An arginine sits on a strand of the target, a DUF4926 domain-containing protein from Pseudomonas, in a site that mixes hydrophobic and acidic side chains. The binder facing it is a nanobody of 122 residues. Binding has not been measured, and all structures and outcomes described here are computed predictions.

Target sequence: MALSKGDFIKLISADQAKIVLTDWINSREAAPGDIALVEEVYVGEDGQIVRLLCEYRPGFLEWRTVFYEAGLTYELLPSRADVTT

Starting binder sequence: QVQLVESGGGSVQPGGSLRLSCVVSGYTSSVKEMGWFRQVPGKGLEWVSGIFVPKSVTYYADSVKGRFTISQDNAKNTVYLQMNSLKPEDTAMYYCAASVRLPASPTDMDYWGKGTQVTVSS

Here is the predicted structure of the unmutated complex.
């Protein structure tokens, strides 16, 4: 099951060797339990690549990192409307 | 600052090939992502291909996959676009772009070249 732009995931694990690009401006590295938005999806030569964004509050960047999707273990979360209280 | 200069454009017949070059100067070690874009006059900017520079991870628009290849030579601070099996619809001004941070989308690049014209016609 492939991720799509706009999906939210709960990160379970990430293979460090499958990180495509990280950003020096990130406050920290991605960690298990992080909730991340799929900002963009790319089709690369070696599989699908996803740009993930983690913000614990609007406008404060925990991290933005590009991964090969195959390097991620995650739980696909319901749409934004389904996760609000 | 980063400066980008494209070259290698020209006119070819359908089925032909061209190789575009984009020479990068300035703070080149800070560049994280580069891409090629194209524009037909009167139409919007279209993304063509990109590369995540540190690990040379490449990606392509569906319309060019299998025909175009993006590559880099870090020793020369140059990114290339090899364009094969060219079609009339590939006619456009081609722009090189670079970013020193992860933008929210490929079109949010920090720096842009002035473009090089590619014309494919019989």
């Amino acid at each position: 099951m492939a991720l799509s732009k706009g999906d939210f995931i709960k990160l379970i694990s990430a293979d460090q060797a499958k990180i495509v690009l990280t950003d020096w401006i990130n406050s920290r590295e991605a960690a298990p339990g992080d909730i991340a938005l799929v900002e963009e999806v790319y089709v690369g030569e070696d599989g699908q690549i996803v740009r993930l964004l983690c913000e614990y509050r609007p406008g404060f960047l925990e991290w933005r990192t590009v991964f090969y999707e195959a390097g991620l273990t995650y739980e696909l979360l319901p749409s934004r409307a389904d996760v609000t209280t | 600052q980063v400066q980008l200069v494209e070259s290698g454009g020209g006119s070819v017949q359908p089925g032909g090939s061209l190789r575009l070059s984009c020479v990068v100067s300035g703070y080149t070690s800070s560049v994280k992502e580069m891409g090629w874009f194209r524009q037909v006059p009167g139409k919007g900017l279209e993304w063509v291909s990109g590369i995540f520079v540190p690990k040379s991870v490449t990606y392509y628009a569906d319309s060019v996959k299998g025909r175009f290849t993006i590559s880099q030579d870090n020793a020369k601070n140059t990114v290339y676009l090899q364009m094969n099996s060219l079609k009339p619809e590939d006619t456009a001004m081609y722009y090189c772009a670079a970013s020193v941070r992860l933008p929210a989308s490929p079109t949010d690049m920090d720096y842009w070249g002035k473009g090089t014209q590619v014309t494919v016609s019989s």

Residues are numbered sequentially along each chain, without an antibody scheme. In the starting design the arginine, target Arg51, forms a salt bridge with binder Glu33, and all three binding loops (CDR1, CDR2 and CDR3) touch the target. Each mutant carries one swap in the binder and is compared with the best design so far, from which it is made.

## Mutant 1: Glu33 to Ile

The predicted outcome of Glu33 to Ile, in CDR1, is a large loss of binding. Isoleucine has no charge with which to replace the salt bridge to target Arg51, a likely cause, although the mutant cannot be placed reliably on the target. The starting design stays.

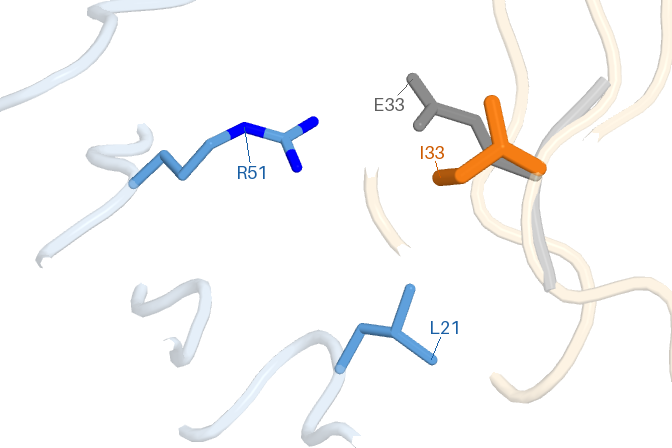
Glu33 to Ile overlaid on the earlier pose, with the old side chain gray, the new one orange and target Leu21 and Arg51 blue. These views use one predicted model apiece and draw its polar contacts as dashes; a bond that most other predictions lack is treated as absent in the text.

## Mutant 2: Tyr59 to Gln

Introduced into CDR2, Tyr59 to Gln is a predicted setback for binding. The tyrosine rests against target Tyr42, and a flexible amide may be a poor substitute in this aromatic pairing. The glutamine's own contacts are uncertain, and the swap is dropped.

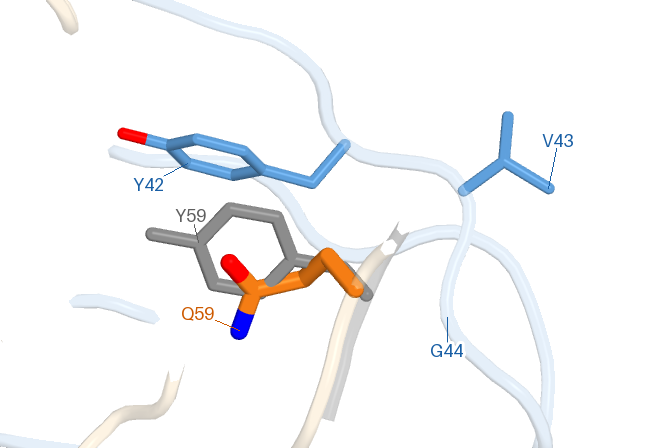
Tyr59 to Gln beside target Tyr42, Val43 and Gly44.

## Mutant 3: Lys32 to Leu

Swapping Lys32 to Leu in CDR1 gives a steep decline in predicted binding. The lysine lies against target Leu21, a neighbour that would seem to suit leucine, so this contact does not explain the result. No dependable pose emerges, and Lys32 is kept.

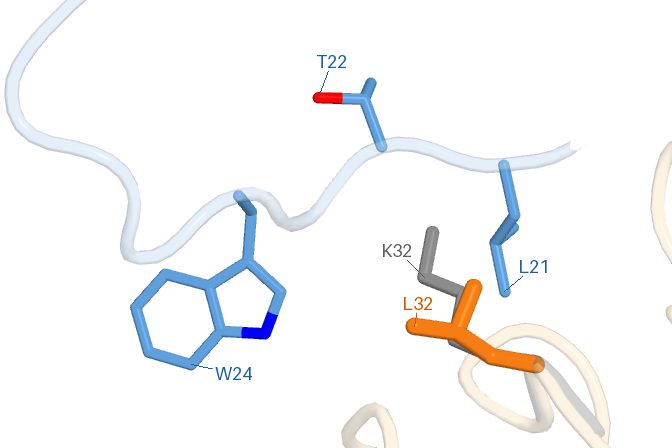
Lys32 to Leu overlaid on the earlier pose, with target Leu21, Thr22 and Trp24.

## Mutant 4: Glu33 to Asp

The model suggests that Glu33 to Asp leaves affinity far lower than before. Aspartate keeps the charge that pairs with target Arg51 but is one methylene shorter. Its placement is unresolved, but together with the isoleucine result it suggests a need for both charge and reach. Glu33 stays.

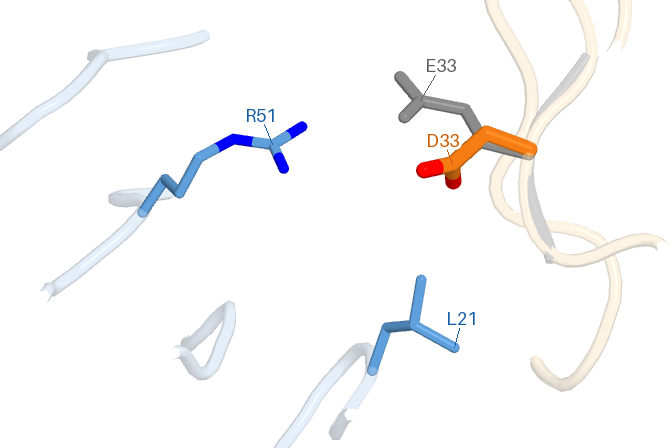
Glu33 to Asp overlaid on the earlier pose, with target Leu21 and Arg51.

## Mutant 5: Tyr59 to Arg

The computed outcome of Tyr59 to Arg is a loss of binding. Like glutamine, arginine removes the ring that meets target Tyr42, which may be their shared defect. The model does not settle on a bound arrangement, and Tyr59 is retained.

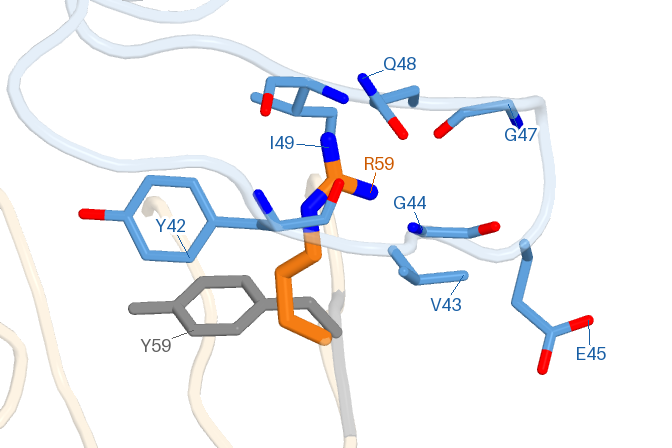
Tyr59 to Arg overlaid on the earlier pose, near target Tyr42, Glu45 and Ile49.

## Mutant 6: Pro103 to Ile

Introduced into CDR3, Pro103 to Ile is a large improvement for predicted binding. Both residues make a backbone hydrogen bond to target Arg51, and the contacts that change are in CDR2. Binder Tyr59 gains a hydrogen bond to Arg51, binder Phe52 trades packing against target Tyr42 for Arg51, and binder Val57 reaches target Ile49. Removing the constraint of the proline ring may let the loops settle more closely around the arginine. This mutant becomes the best design so far.

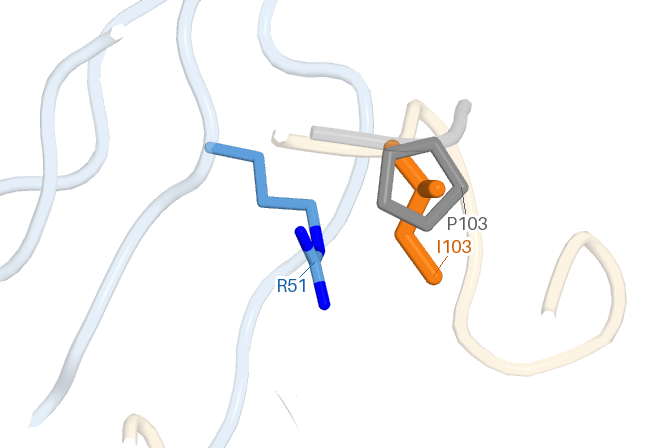
Pro103 to Ile beside target Arg51.

## Mutant 7: Val57 to Thr

Swapping Val57 to Thr in CDR2 gives a sharp decline in modelled binding. The valine nestles among target Val20, Ile49 and Tyr68. Threonine has nearly the same shape, so the cost probably comes from bringing a hydroxyl into a hydrophobic patch, though its pose is uncertain. Val57 is kept.

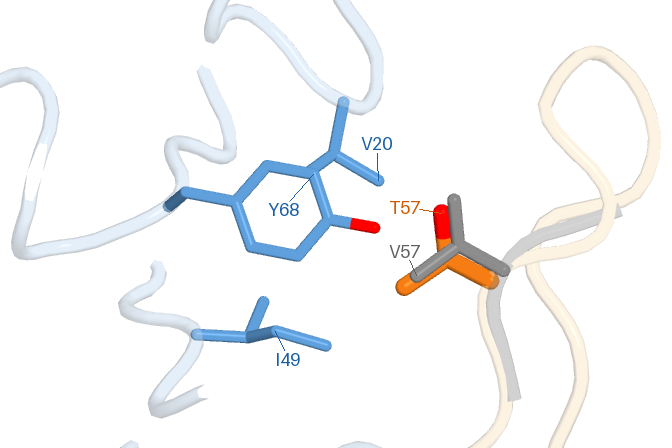
Val57 to Thr overlaid on the earlier pose, with target Val20, Ile49 and Tyr68.

## Mutant 8: Lys55 to Leu

The model suggests that Lys55 to Leu, in CDR2, leaves affinity much lower than before. The lysine makes a hydrogen bond to the backbone of target Ile19, which a leucine side chain cannot do. Losing this anchor may be why no convincing complex is found. The swap is discarded.

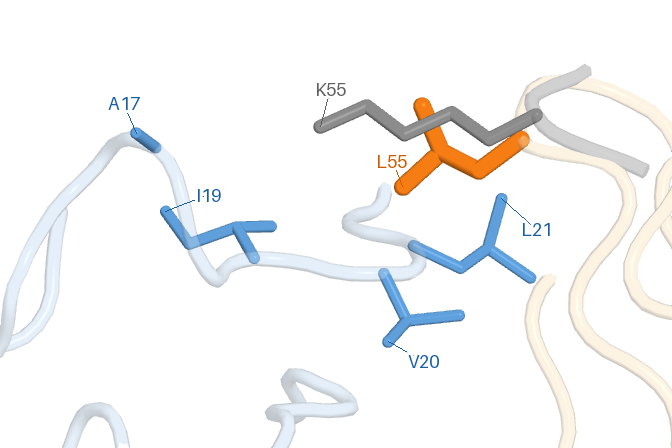
Lys55 to Leu overlaid on the earlier pose, with target Ala17, Ile19, Val20 and Leu21.

## Mutant 9: Ala104 to Gly

The predicted outcome of Ala104 to Gly, in CDR3, is a gain in binding. Either residue only grazes target Glu39, Glu40, Arg51 and Arg64, so the contacts offer no explanation. Glycine permits backbone angles that alanine disfavors and may ease strain in the loop. Gly104 joins Ile103 in the best design so far.

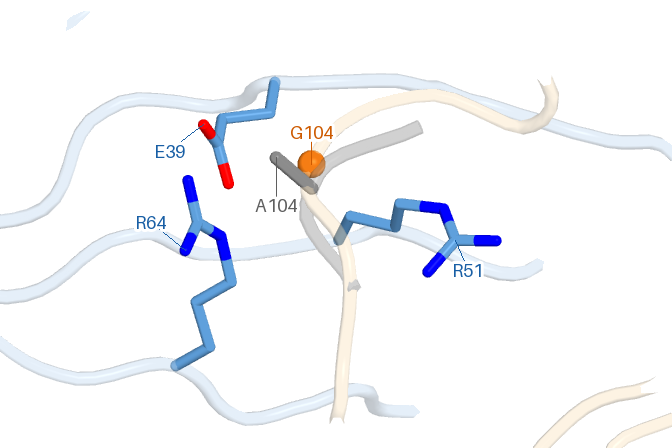
Ala104 to Gly near target Glu39, Arg51 and Arg64.

## Mutant 10: Tyr59 to Gln

Introduced alongside Ile103 and Gly104, Tyr59 to Gln is a major setback for predicted binding. Glutamine still touches target Tyr42 but loses the hydrogen bond to target Arg51, and binder Phe52 shifts its packing from Arg51 back to Tyr42. The penalty is larger than in the starting design, perhaps because the tyrosine now has two roles. Tyr59 stays.

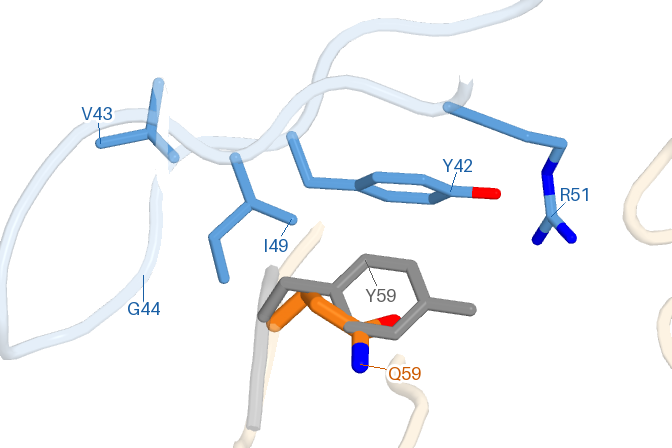
Tyr59 to Gln with target Tyr42, Ile49 and Arg51.

## Mutant 11: Tyr59 to Ser

Swapping Tyr59 to Ser gives a large decline in computed binding. Contact with target Tyr42 persists, while the hydrogen bond to target Arg51 disappears. Serine also offers a hydroxyl, but presumably holds it too near the backbone to reach the arginine. It is not carried forward.

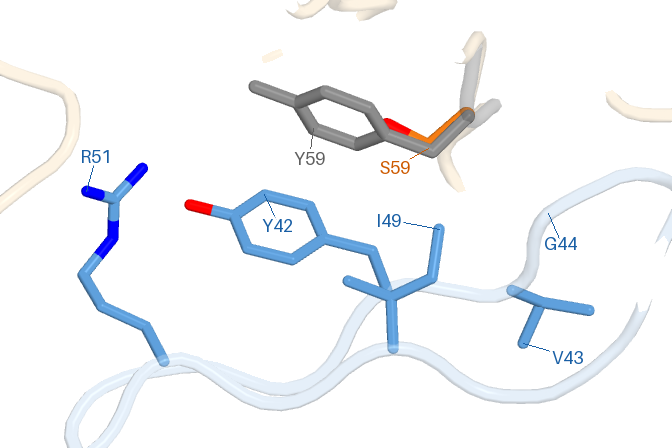
Tyr59 to Ser with target Tyr42, Ile49 and Arg51.

## Mutant 12: Ile103 to Pro

The model suggests that reverting Ile103 to Pro leaves affinity far lower than before. The backbone hydrogen bond to target Arg51 survives, so the contacts do not account for the drop. Gly104 evidently cannot stand in for the isoleucine, which is retained.

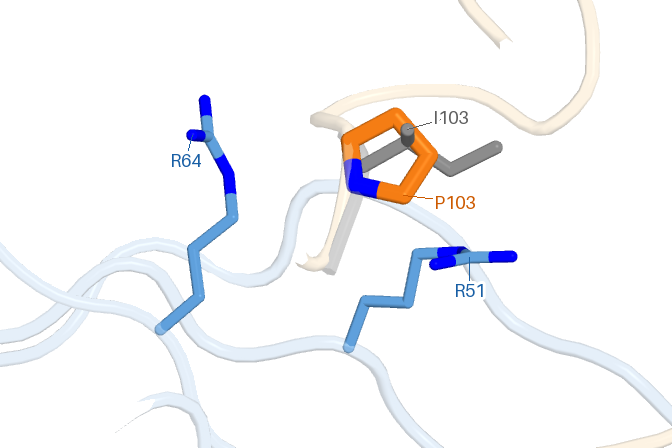
Ile103 to Pro beside target Arg51 and Arg64.

## Mutant 13: Leu102 to Gln

The expected outcome of Leu102 to Gln, in CDR3, is a large loss of binding. The leucine fits against target Leu21, Thr22 and Asp23 as well as Arg64, Thr65 and Val66, whereas glutamine merely brushes Asp23. Binder Tyr59 also loses its hydrogen bond to target Arg51. This surface appears to favor a nonpolar partner despite its charged residues, and Leu102 stays.

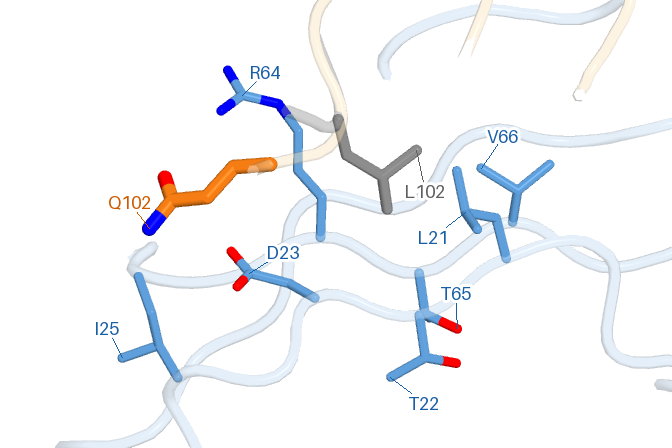
Leu102 to Gln among target Leu21, Asp23, Arg64 and Val66.

## Mutant 14: Leu102 to Thr

Introduced into this binder, Leu102 to Thr is a severe setback for predicted binding. The leucine's broad packing again shrinks to a glancing contact with target Asp23. Threonine is both shorter and more polar, and this mutant alone cannot separate the two effects. The swap is dropped.

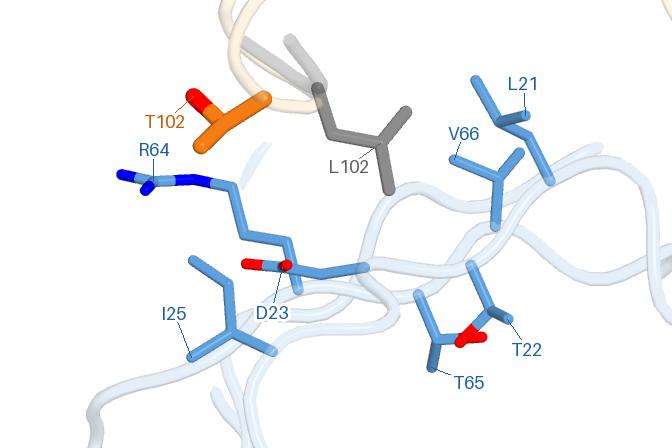
Leu102 to Thr among target Leu21, Asp23, Arg64 and Val66.

## Mutant 15: Pro106 to Trp

Swapping Pro106 to Trp in CDR3 gives a decline in modelled binding. Proline sits against target Glu40 and Tyr42, while the much larger tryptophan hardly engages either, suggesting that it does not fit the same space. A new hydrogen bond from binder Ser105 to target Glu40 apparently fails to compensate. Pro106 is kept.

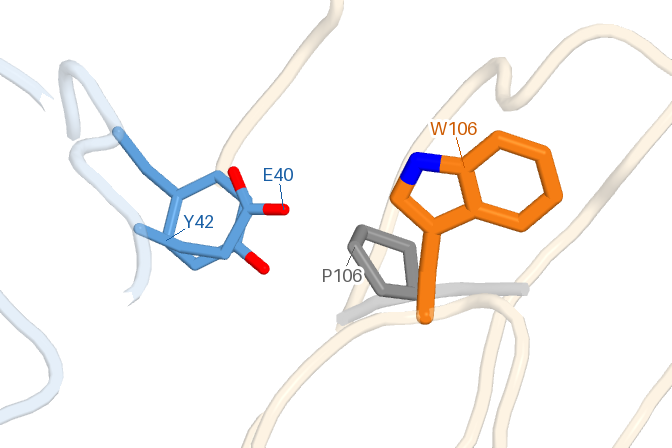
Pro106 to Trp beside target Glu40 and Tyr42.

## Mutant 16: Phe52 to Leu

The model suggests that Phe52 to Leu, in CDR2, leaves affinity much lower than before. The phenylalanine contacts target Val20, Arg51 and Val66, while the mutant cannot be positioned with confidence. Hydrophobicity alone seems insufficient, possibly because a broad, flat ring is needed to span the valines and the arginine. Phe52 stays.

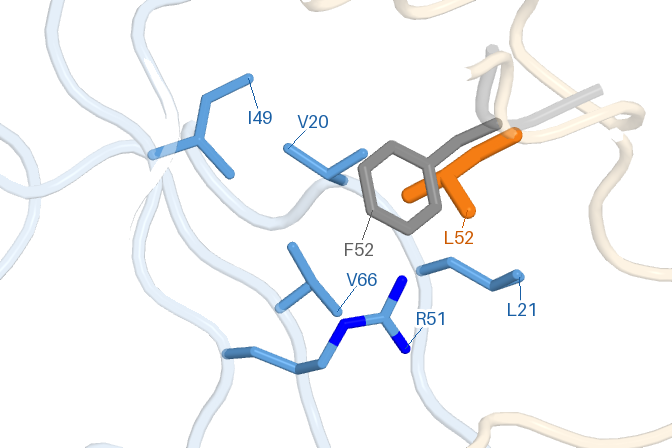
Phe52 to Leu with target Val20, Arg51 and Val66.

## Mutant 17: Ile103 to Tyr

The predicted outcome of Ile103 to Tyr is a loss of binding. The backbone hydrogen bond to target Arg51 remains, and binder Arg101 even gains a salt bridge to target Asp23 and packing against target Ile25. These contacts leave the loss unexplained and show that added interactions need not improve a design. Ile103 is retained.

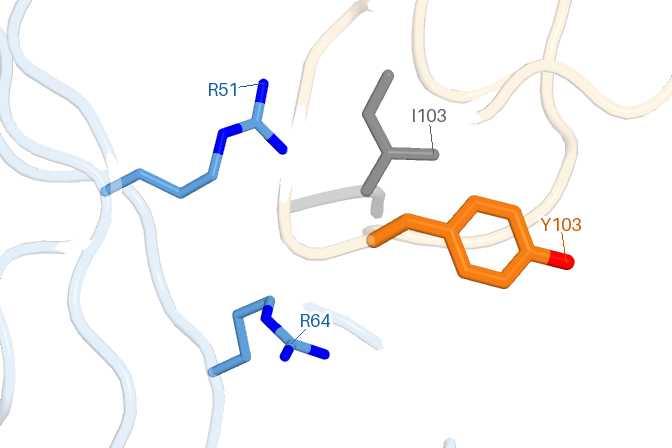
Ile103 to Tyr beside target Arg51 and Arg64.

## Mutant 18: Ile103 to Asp

Introduced into this binder, Ile103 to Asp is a large setback for computed binding. Despite its complementary charge, aspartate makes only marginal contact with target Arg51 and Arg64. Arg51 loses its hydrogen bonds to both this backbone position and binder Tyr59, which suggests that the swap disturbs the arrangement around the arginine. It is discarded.

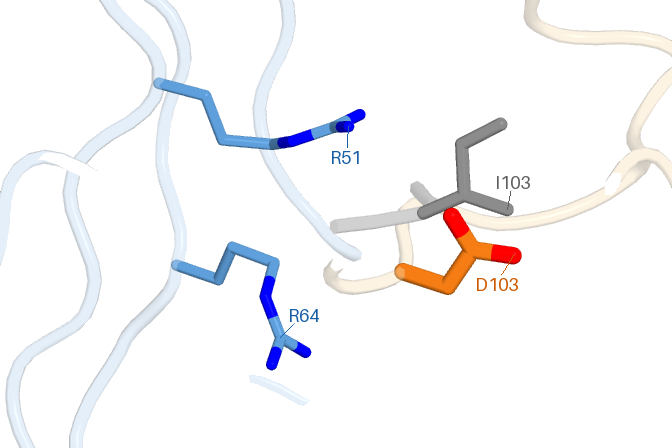
Ile103 to Asp beside target Arg51 and Arg64.

## Mutant 19: Leu102 to Val

Swapping Leu102 to Val gives no real shift in predicted binding. Valine keeps the packing against target Leu21, Thr22, Asp23 and Arg64 but gives up Thr65 and Val66. New contacts of binder Glu33 with target Leu21 and binder Phe52 with target Ile49 may offset this. Because valine is tolerated and the similarly shaped threonine is not, nonpolar character seems to matter more than length. With nothing gained, Leu102 stays.

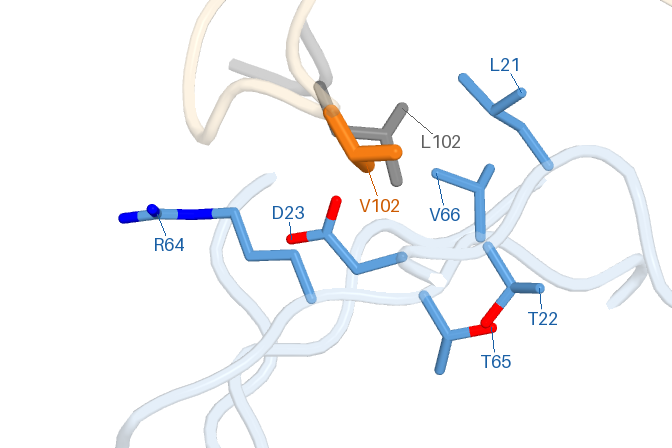
Leu102 to Val among target Leu21, Asp23, Arg64 and Val66.

## The final design and the target's preferences

The best design overall carries Pro103 to Ile and Ala104 to Gly. It is predicted to bind far better than the starting design, and its interface is modelled with moderate confidence.

Final binder sequence: QVQLVESGGGSVQPGGSLRLSCVVSGYTSSVKEMGWFRQVPGKGLEWVSGIFVPKSVTYYADSVKGRFTISQDNAKNTVYLQMNSLKPEDTAMYYCAASVRLIGSPTDMDYWGKGTQVTVSS

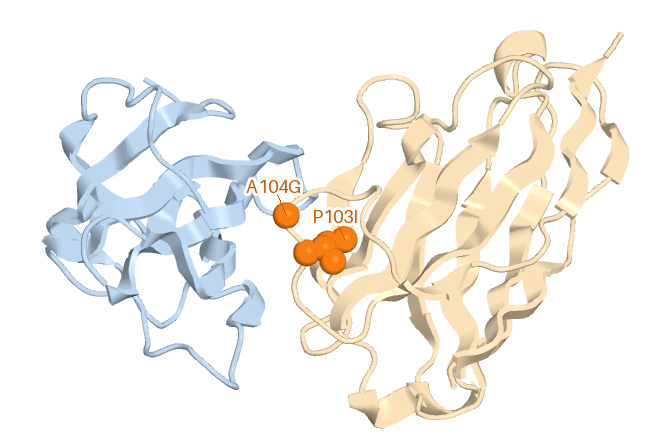
The final complex, with the target pale blue, the binder pale orange and the side chains that differ from the start as orange spheres.

The predictions favor a binder that surrounds target Arg51, with a salt bridge from Glu33, aromatic packing from Phe52, and hydrogen bonds from Tyr59 and the backbone at position 103. In CDR3 they prefer isoleucine at 103 and glycine at 104, probably through effects on loop conformation. Around this center they favor nonpolar binder side chains: valine at 57 against target Val20 and Tyr68, leucine or valine at 102 against the surface formed by target Leu21 and Arg64, and a compact proline at 106 beside target Glu40 and Tyr42. Binder Lys32, next to target Leu21, and Lys55, bonded to the backbone of target Ile19, are both preferred to leucine.

The changes to avoid, by the same predictions, are shortening or removing the acid at binder position 33, losing the aromatic ring at 52 or 59, placing a polar group at 57 or 102, using proline, aspartate or tyrosine at 103, and adding the bulk of tryptophan at 106.